User: What surface does this 76-residue minibinder cover on its target, a bacterial HTH hxlR-type domain-containing protein?

Target: MKRKSELPDCPIATTVALIGSKWKLLIIRNLMKRNWRFNELQRSLDGISQKVLTDSLRQLCDDGIVFRKDYRTNPPKVEYGMTDLGKELLQVLKSMEKFGEYYQSL

Starting binder: SEEEEEEEELEFMFYFIAAMAMVMIEELEEEGKSKETQEELKKLLKELIEAFERGDPEELEEALEKVMEFMQKIMQ

In silico complex, binder last:
């Protein structure tokens, strides 16, 4: 999670710093629906490279938005999901979708 | 590429800031208060959309800043 002193002064800019990439938004949209394994996410996000997905998930985890859960089973099972903090972004996603639909209608 | 990443970041900023402005406009309309504030935010949102469609990054950054600054004043 970013330290408070590293965040922009503007609260809106703070949100941009946390999720301001196309891939992070799409990852978050999927994770709002359920938990996903890495390979499931990669197949669902057409065109994303393994490196970009790895980096995006690591950053989202470091910022406390996404969690990584190792079930410690055999065979291994690892999933990604939304933290409680990350779930607060649901309304932001819905607002962006609503505006996008409005803009597409113009 | 770095140019593609910058363009994607500006596009994200546009949709995010425009969405937040639209939410604020709707809340102001429901409360029936601050008609002057409501109209100014609508004007800034329209200018933001027009700047985005013209495709000049500097114009878009300026329009984004105006909307963000105005919204920040509303939230005080």
């Amino acid at each position: 999670m970013k330290r408070k002193s590293e965040l922009p002064d503007c609260p809106i800019a703070t949100t941009v710093a946390l999720i301001g990439s196309k891939w992070k938004l799409l990852i978050i949209r999927n994770l709002m629906k359920r938990n996903w394994r890495f390979n499931e996410l990669q197949r669902s996000l057409d065109g994303i490279s393994q490196k970009v997905l790895t980096d995006s998930l690591r950053q989202l985890c470091d910022d406390g938005i996404v969690f990584r859960k190792d079930y410690r089973t055999n065979p291994p099972k690892v999933e990604y999901g939304m933290t409680d903090l990350g779930k607060e972004l649901l309304q932001v996603l819905k607002s962006m979708e609503k505006f996008g639909e409005y803009y597409q209608s113009l | 590429s770095e140019e593609e990443e910058e363009e994607e970041e500006l596009e994200f900023m546009f949709y995010f800031i425009a969405a937040m402005a639209m939410v604020m406009i709707e809340e102001l309309e429901e409360e029936g208060k601050s008609k002057e504030t409501q109209e100014e935010l609508k004007k800034l949102l329209k200018e933001l959309i027009e700047a985005f469609e013209r495709g000049d990054p500097e114009e878009l950054e300026e329009a984004l800043e105006k909307v963000m600054e105005f919204m920040q004043k509303i939230m005080q």

Reply: It covers a largely hydrophobic surface, running from target I12 and V16 across to M96, F99 and Y103. Binder helix 1 makes most of the contacts, helix 2 meets target F99 and Y103, and helix 3 reaches target I12. All structures and outcomes here come from computation, not from experiments.

User: Where does the A19L and M22D mutant land relative to the start?

Reply: Below it, in the prediction. In helix 1, binder A19 fits against target S95 and M96, while M22 lies on target K98, F99 and Y102. The mutant has no reliable placement. Leucine may crowd a tight spot, or aspartate may suit the aromatic patch poorly.

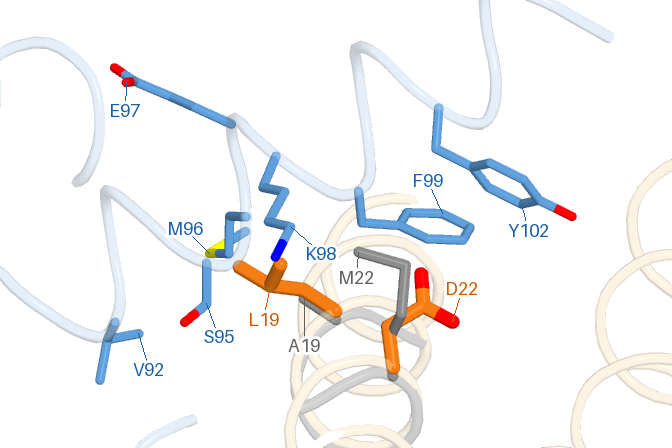
A19L and M22D overlaid on the earlier pose near target S95, M96 and F99, with old side chains gray, new ones orange and target residues blue. These views use one predicted model apiece and draw its polar contacts as dashes; the text goes by what most predictions agree on, which may be fewer bonds.

User: What's the effect of F12M with M22Q?

Reply: Negative, as modelled. Binder F12 in helix 1 spreads its ring over target V16, I19, G20, L25 and M96. Removing that ring while making position 22 polar may weaken two hydrophobic patches, though the new contacts are too uncertain to read.

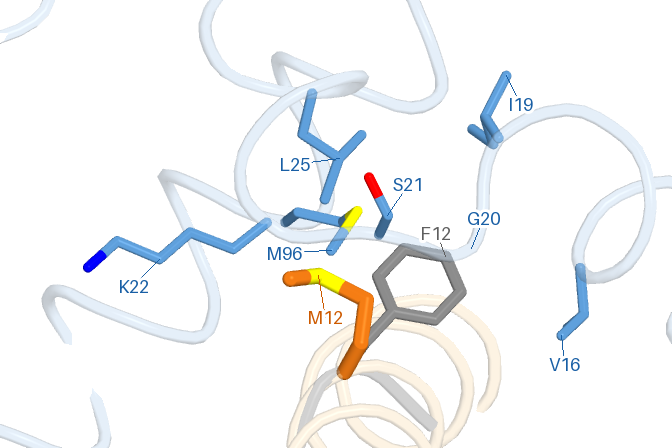
F12M overlaid on the earlier pose near target V16, I19, L25 and M96.

User: Identify the impact of Y15M and F16Q on binding strength.

Reply: Predicted strength decreases. In helix 1, binder Y15 rests on target F99 and Y103, and F16 on target I12, T15, V16, V92 and M96. No dependable pose emerges. Burying glutamine's amide in such greasy surroundings is a plausible cost, but Y15M may contribute.

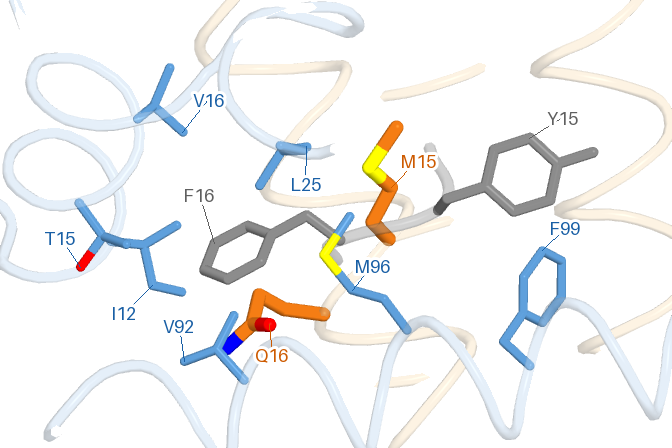
F16Q and Y15M with target I12, V16, M96 and F99.

User: Should I prioritize E9V with E26D?

Reply: No, expected binding falls. Both sit in helix 1, where binder E9 has no steady partner and E26 forms a salt bridge with target K98. The shorter aspartate might not reach that lysine, but the mutant's placement is too doubtful to tell.

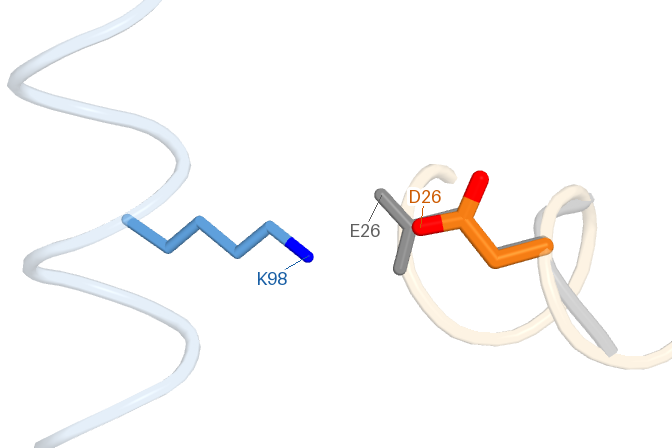
E26D overlaid on the earlier pose beside target K98.

User: Do F12A and M22Y hurt binding?

Reply: Yes, they are predicted to hurt. Alanine removes the binder's ring from target L25 and M96, while tyrosine puts a rigid ring where methionine lies along target F99 and Y102. With no clear docking, neither mutation can be singled out.

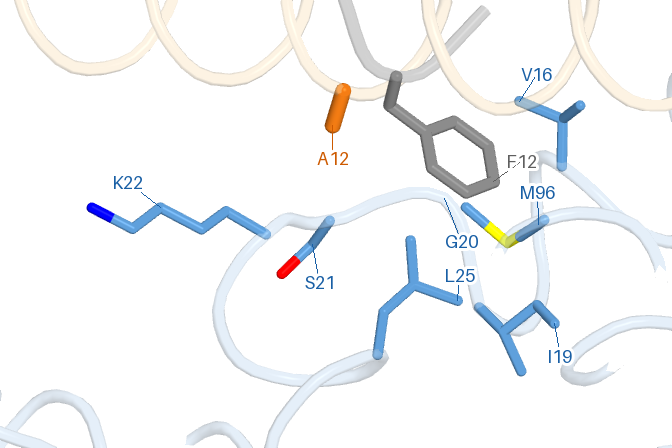
F12A with target V16, I19, L25 and M96.

User: Does the M22E and Q72I mutant bind less well than the running best?

Reply: Yes, less well by prediction, so the start remains the running best. Binder Q72 in helix 3 only grazes target C10, so a charge replacing binder M22 beside target F99 seems the likelier cost. There is no trustworthy pose to confirm that.

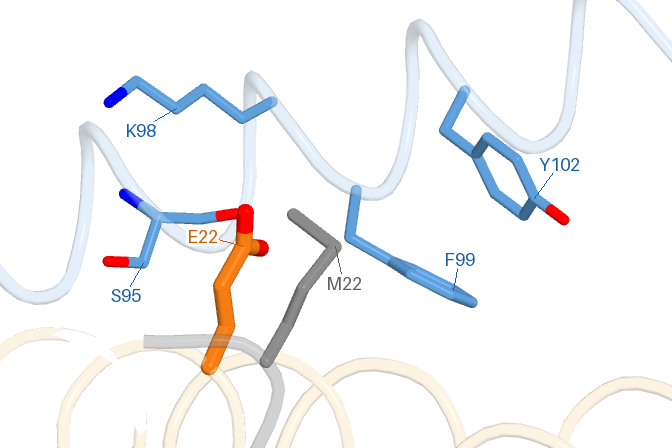
M22E with target K98, F99 and Y102.

User: Where does E9N with A18G land?

Reply: Above the running best in predicted binding, and both carry forward. Binder N9 now brushes target G20 and S21, while G18 in helix 1 eases off target F99. Binder L45 gains contact with that ring and Y15 with target G100, though binder E53 loses its hydrogen bond to target Y103. Removing a methyl may let the helices settle differently, but the asparagine could matter as much.

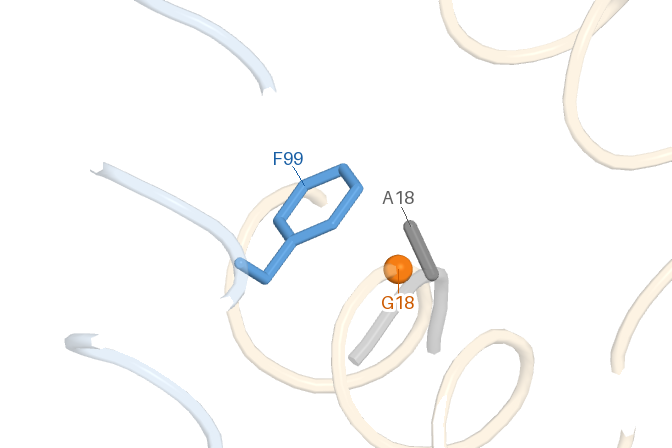
A18G beside target F99.

User: What's the effect of A19G with M20F?

Reply: Neutral, as computed, so neither is kept. Glycine loosens binder position 19 from target S95, M96 and F99. Next door, binder M20 only skims target S95, whereas F20 rests against target I12. The loss and gain may cancel.

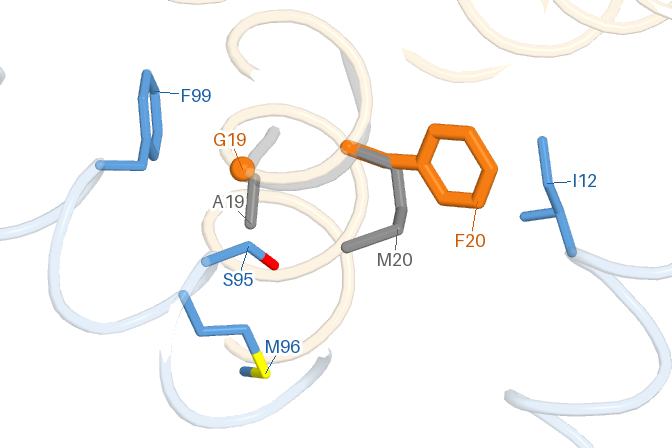
A19G and M20F with target I12, S95, M96 and F99.

User: How do L45M and I49F affect binding strength?

Reply: Modelled strength drops sharply. In helix 2, binder L45 touches target F99, and I49 fits against target F99, Y103 and L106. The mutant cannot be placed with confidence, perhaps because this aromatic cluster has no room for another ring or needs leucine's shape.

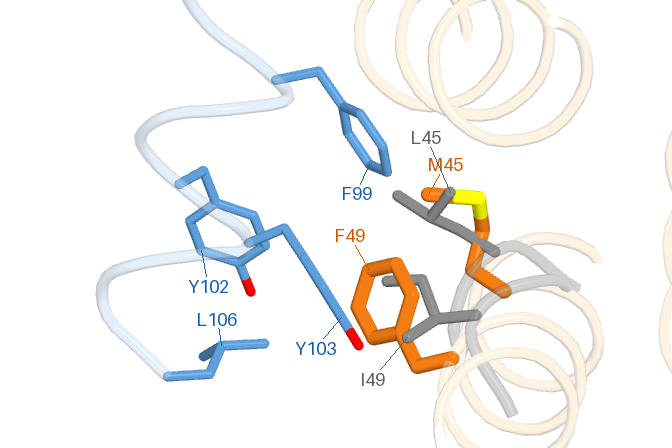
I49F and L45M with target F99, Y103 and L106.

User: Is F12A with F16L worth prioritizing?

Reply: Yes, predicted binding rises, and both join the running best. Binder A12 gives up target G20, L25 and M96 and sits against S21 and K22. Binder L16 keeps target V16 and M96, trading I12 and V92 for T15 and I19. Target K22 gains a salt bridge from binder E8 and a backbone hydrogen bond from binder N9, while binder M20 reaches target I12.

The smaller side chains may let helix 1 approach K22. Since F12A fares worse alongside M22Y in the starting design, its value may depend on the residues around it.

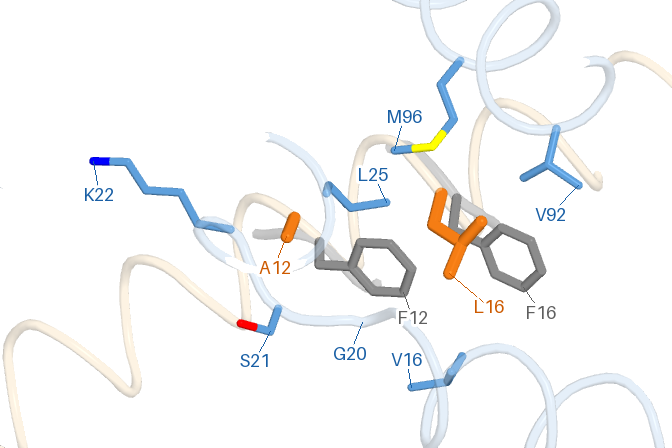
F16L and F12A with target V16, S21, K22 and M96.

User: Does E5G with E53I hurt?

Reply: Yes, it hurts computed binding. Binder position 5 loses a faint contact with target V52, while I53 in helix 2 still leans on target Y103. Binder N9 loses its hydrogen bond to target K22, possibly because glycine loosens the start of helix 1.

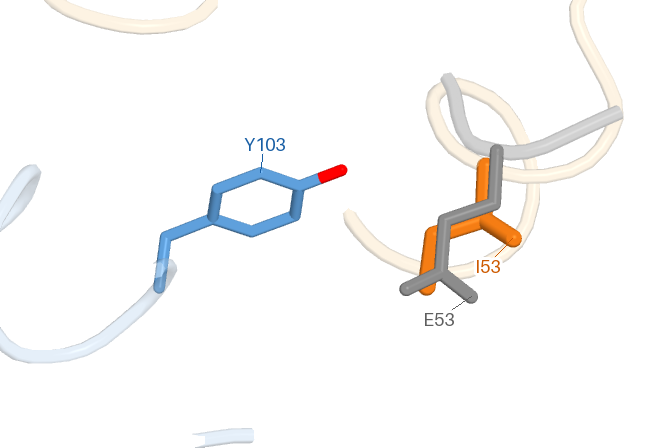
E53I beside target Y103.

User: Does the M13T and E26W mutant bind less well?

Reply: Yes, far less well in the prediction. Binder T13 in helix 1 keeps methionine's contact with target V16. Binder W26 touches target K98 but cannot form glutamate's salt bridge. Binder M22 also leaves that lysine, and N9 loses its bond to target K22, suggesting weaker anchoring at both ends of the helix.

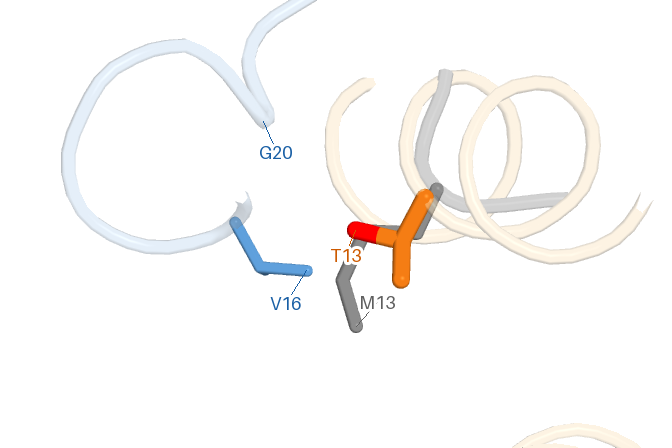
M13T with target V16 and G20.

User: Where does G18V with E53A land against the running best?

Reply: Far below it, as modelled, with no credible pose. Binder G18 lies just off target F99, so a branched valine may collide with the ring. Alanine may also give up binder E53's packing against target Y103.

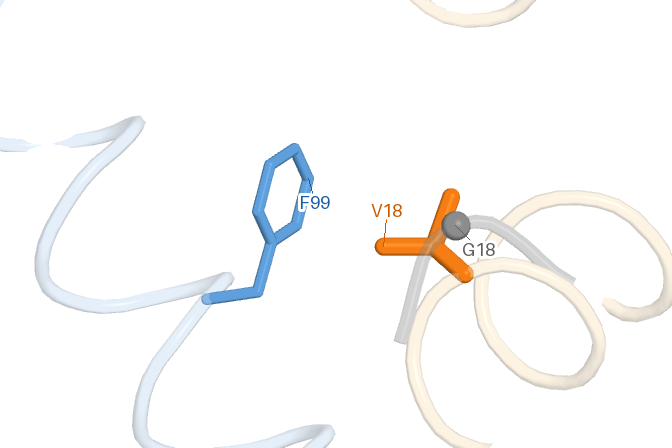
G18V beside target F99.

User: What do F14Y and L16M do to binding?

Reply: The predicted effect is negative, and strongly so. Binder F14 in helix 1 meets target F99 and Y103, while L16 nestles among target T15, V16, I19 and M96. An added hydroxyl or a more flexible chain could disturb either fit, but the mutant's contacts are unresolved.

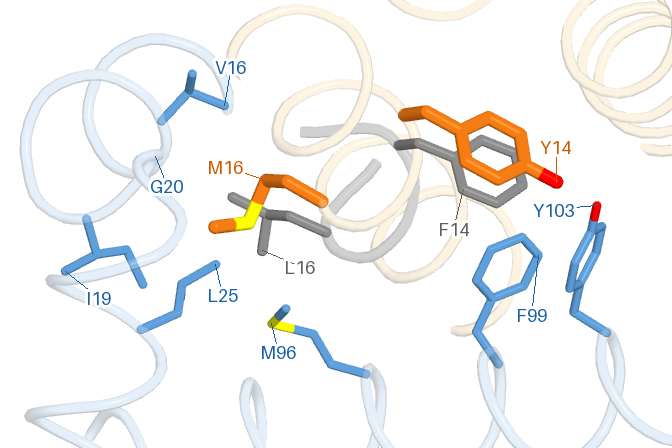
L16M and F14Y with target V16, M96, F99 and Y103.

User: Identify the impact of A19G with M22H.

Reply: Expected binding strength is essentially unaffected, and neither is kept. Binder H22 preserves methionine's contacts with target K98, F99 and Y102. Binder G19 touches its partners more lightly and L16 leaves target T15, but binder V23 reaches target S95 and E53 regains its bond to target Y103. Methionine therefore appears replaceable at position 22.

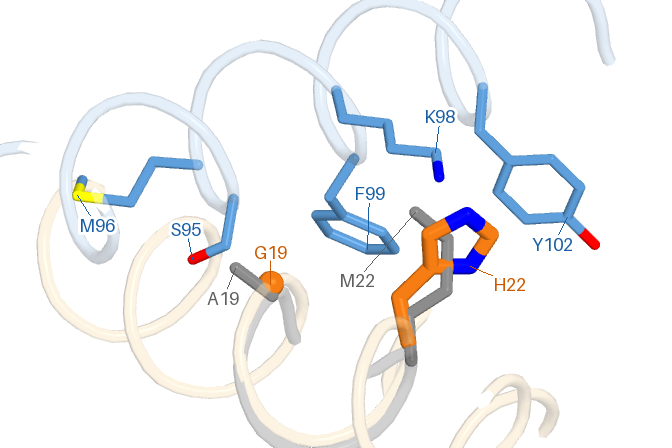
M22H and A19G with target S95, K98, F99 and Y102.

User: Should I prioritize E8W with Y15V?

Reply: No, modelled binding falls. Binder W8 lies against target K22 and W23 but forfeits the salt bridge. At binder position 15, valine keeps target F99 and swaps G100 for M96. The lost charge or lost ring seems to outweigh a restored bond from binder E53 to target Y103.

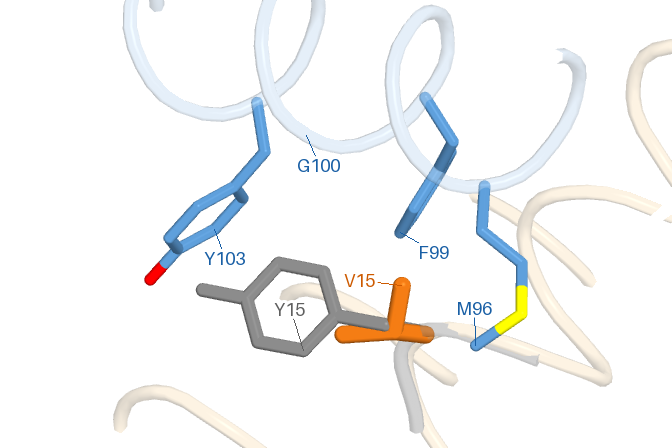
Y15V with target M96, F99, G100 and Y103.

User: Do I17E and M20R hurt binding?

Reply: Yes, badly, according to the prediction. In helix 1, binder I17 covers target V16, and M20 covers target I12 and T15. The mutant finds no convincing placement, plausibly because the new charges would have to shed water against a mostly nonpolar surface.

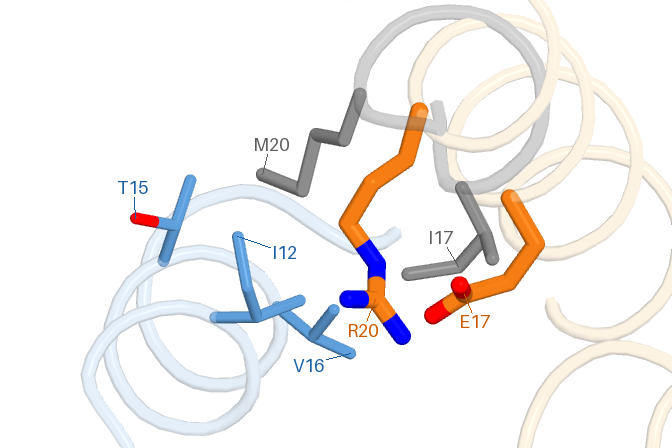
M20R and I17E with target I12, T15 and V16.

User: Does the G18A and Q72G mutant bind less well than the running best?

Reply: No, about as well by prediction, and neither carries forward. Binder A18 rests on target F99 again, while position 72 goes from packing against target C10 to skimming C10 and I12. Binder E53 regains its bond to target Y103, but binder F14, Y15 and L16 lose target Y103, G100 and T15, respectively. The interface seems to absorb a methyl by rearranging.

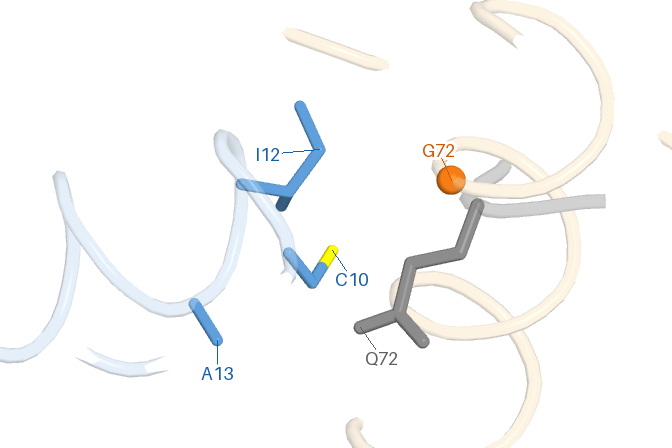
Q72G with target C10, I12 and A13.

User: Where does E8D with M13Q land?

Reply: Above the running best, as computed, and both are kept. Binder D8 holds the salt bridge to target K22 with a shorter chain. Binder Q13 retains target V16 and adds G20. A less flexible acid or a polar group near the target's loop may help, but their shares cannot be separated.

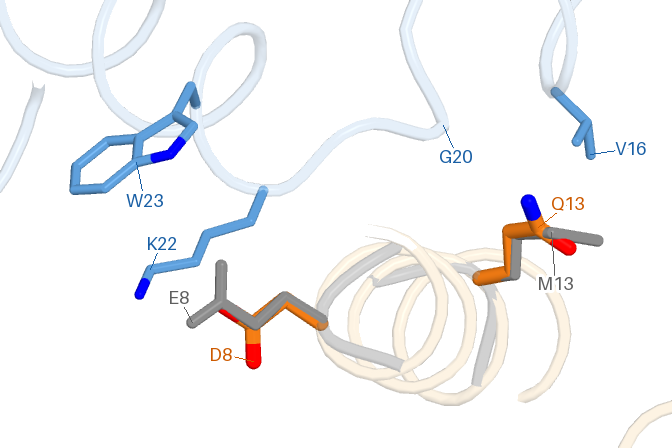
E8D and M13Q with target V16, G20 and K22.

User: Which design is best overall?

Reply: The one carrying E8D, E9N, F12A, M13Q, F16L and A18G. Its predicted binding is far better than the start's, and its interface is modelled with confidence.

Final binder: SEEEEEEDNLEAQFYLIGAMAMVMIEELEEEGKSKETQEELKKLLKELIEAFERGDPEELEEALEKVMEFMQKIMQ

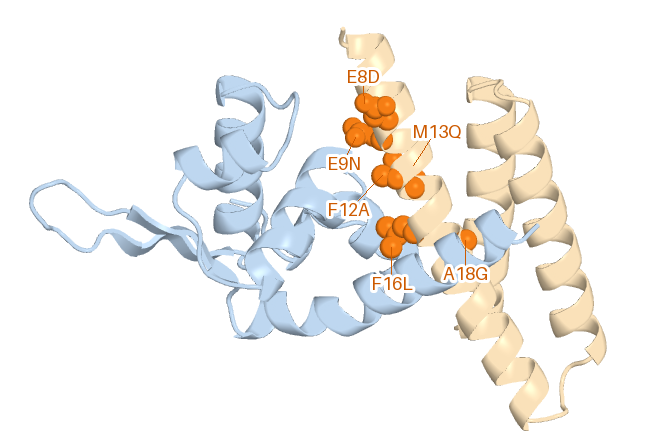
The final complex, with the target pale blue, the binder pale orange and side chains that differ from the start as orange spheres.

User: What does this target want from a binder?

Reply: The predictions favor a closely fitted hydrophobic helix with an acid near each end: binder D8 for target K22 and binder E26 for target K98. Along target G20 to K22, they favor small or polar binder residues, namely N9, A12 and Q13.

In the middle, binder L16, I17 and M20 cover the patch around target I12 and V16, supported by helix 3 methionines. Target F99 and Y103 take the binder's aromatic F14 and Y15 and aliphatic L45 and I49, with glycine or alanine at binder positions 18 and 19 and methionine or histidine at 22.

Because the mutations come in pairs, the cautions are inferences. The predictions disfavor charges at binder positions 17 and 20, acids at 22, extra bulk at 18, 19 or 49, and tryptophan in place of either salt-bridging acid.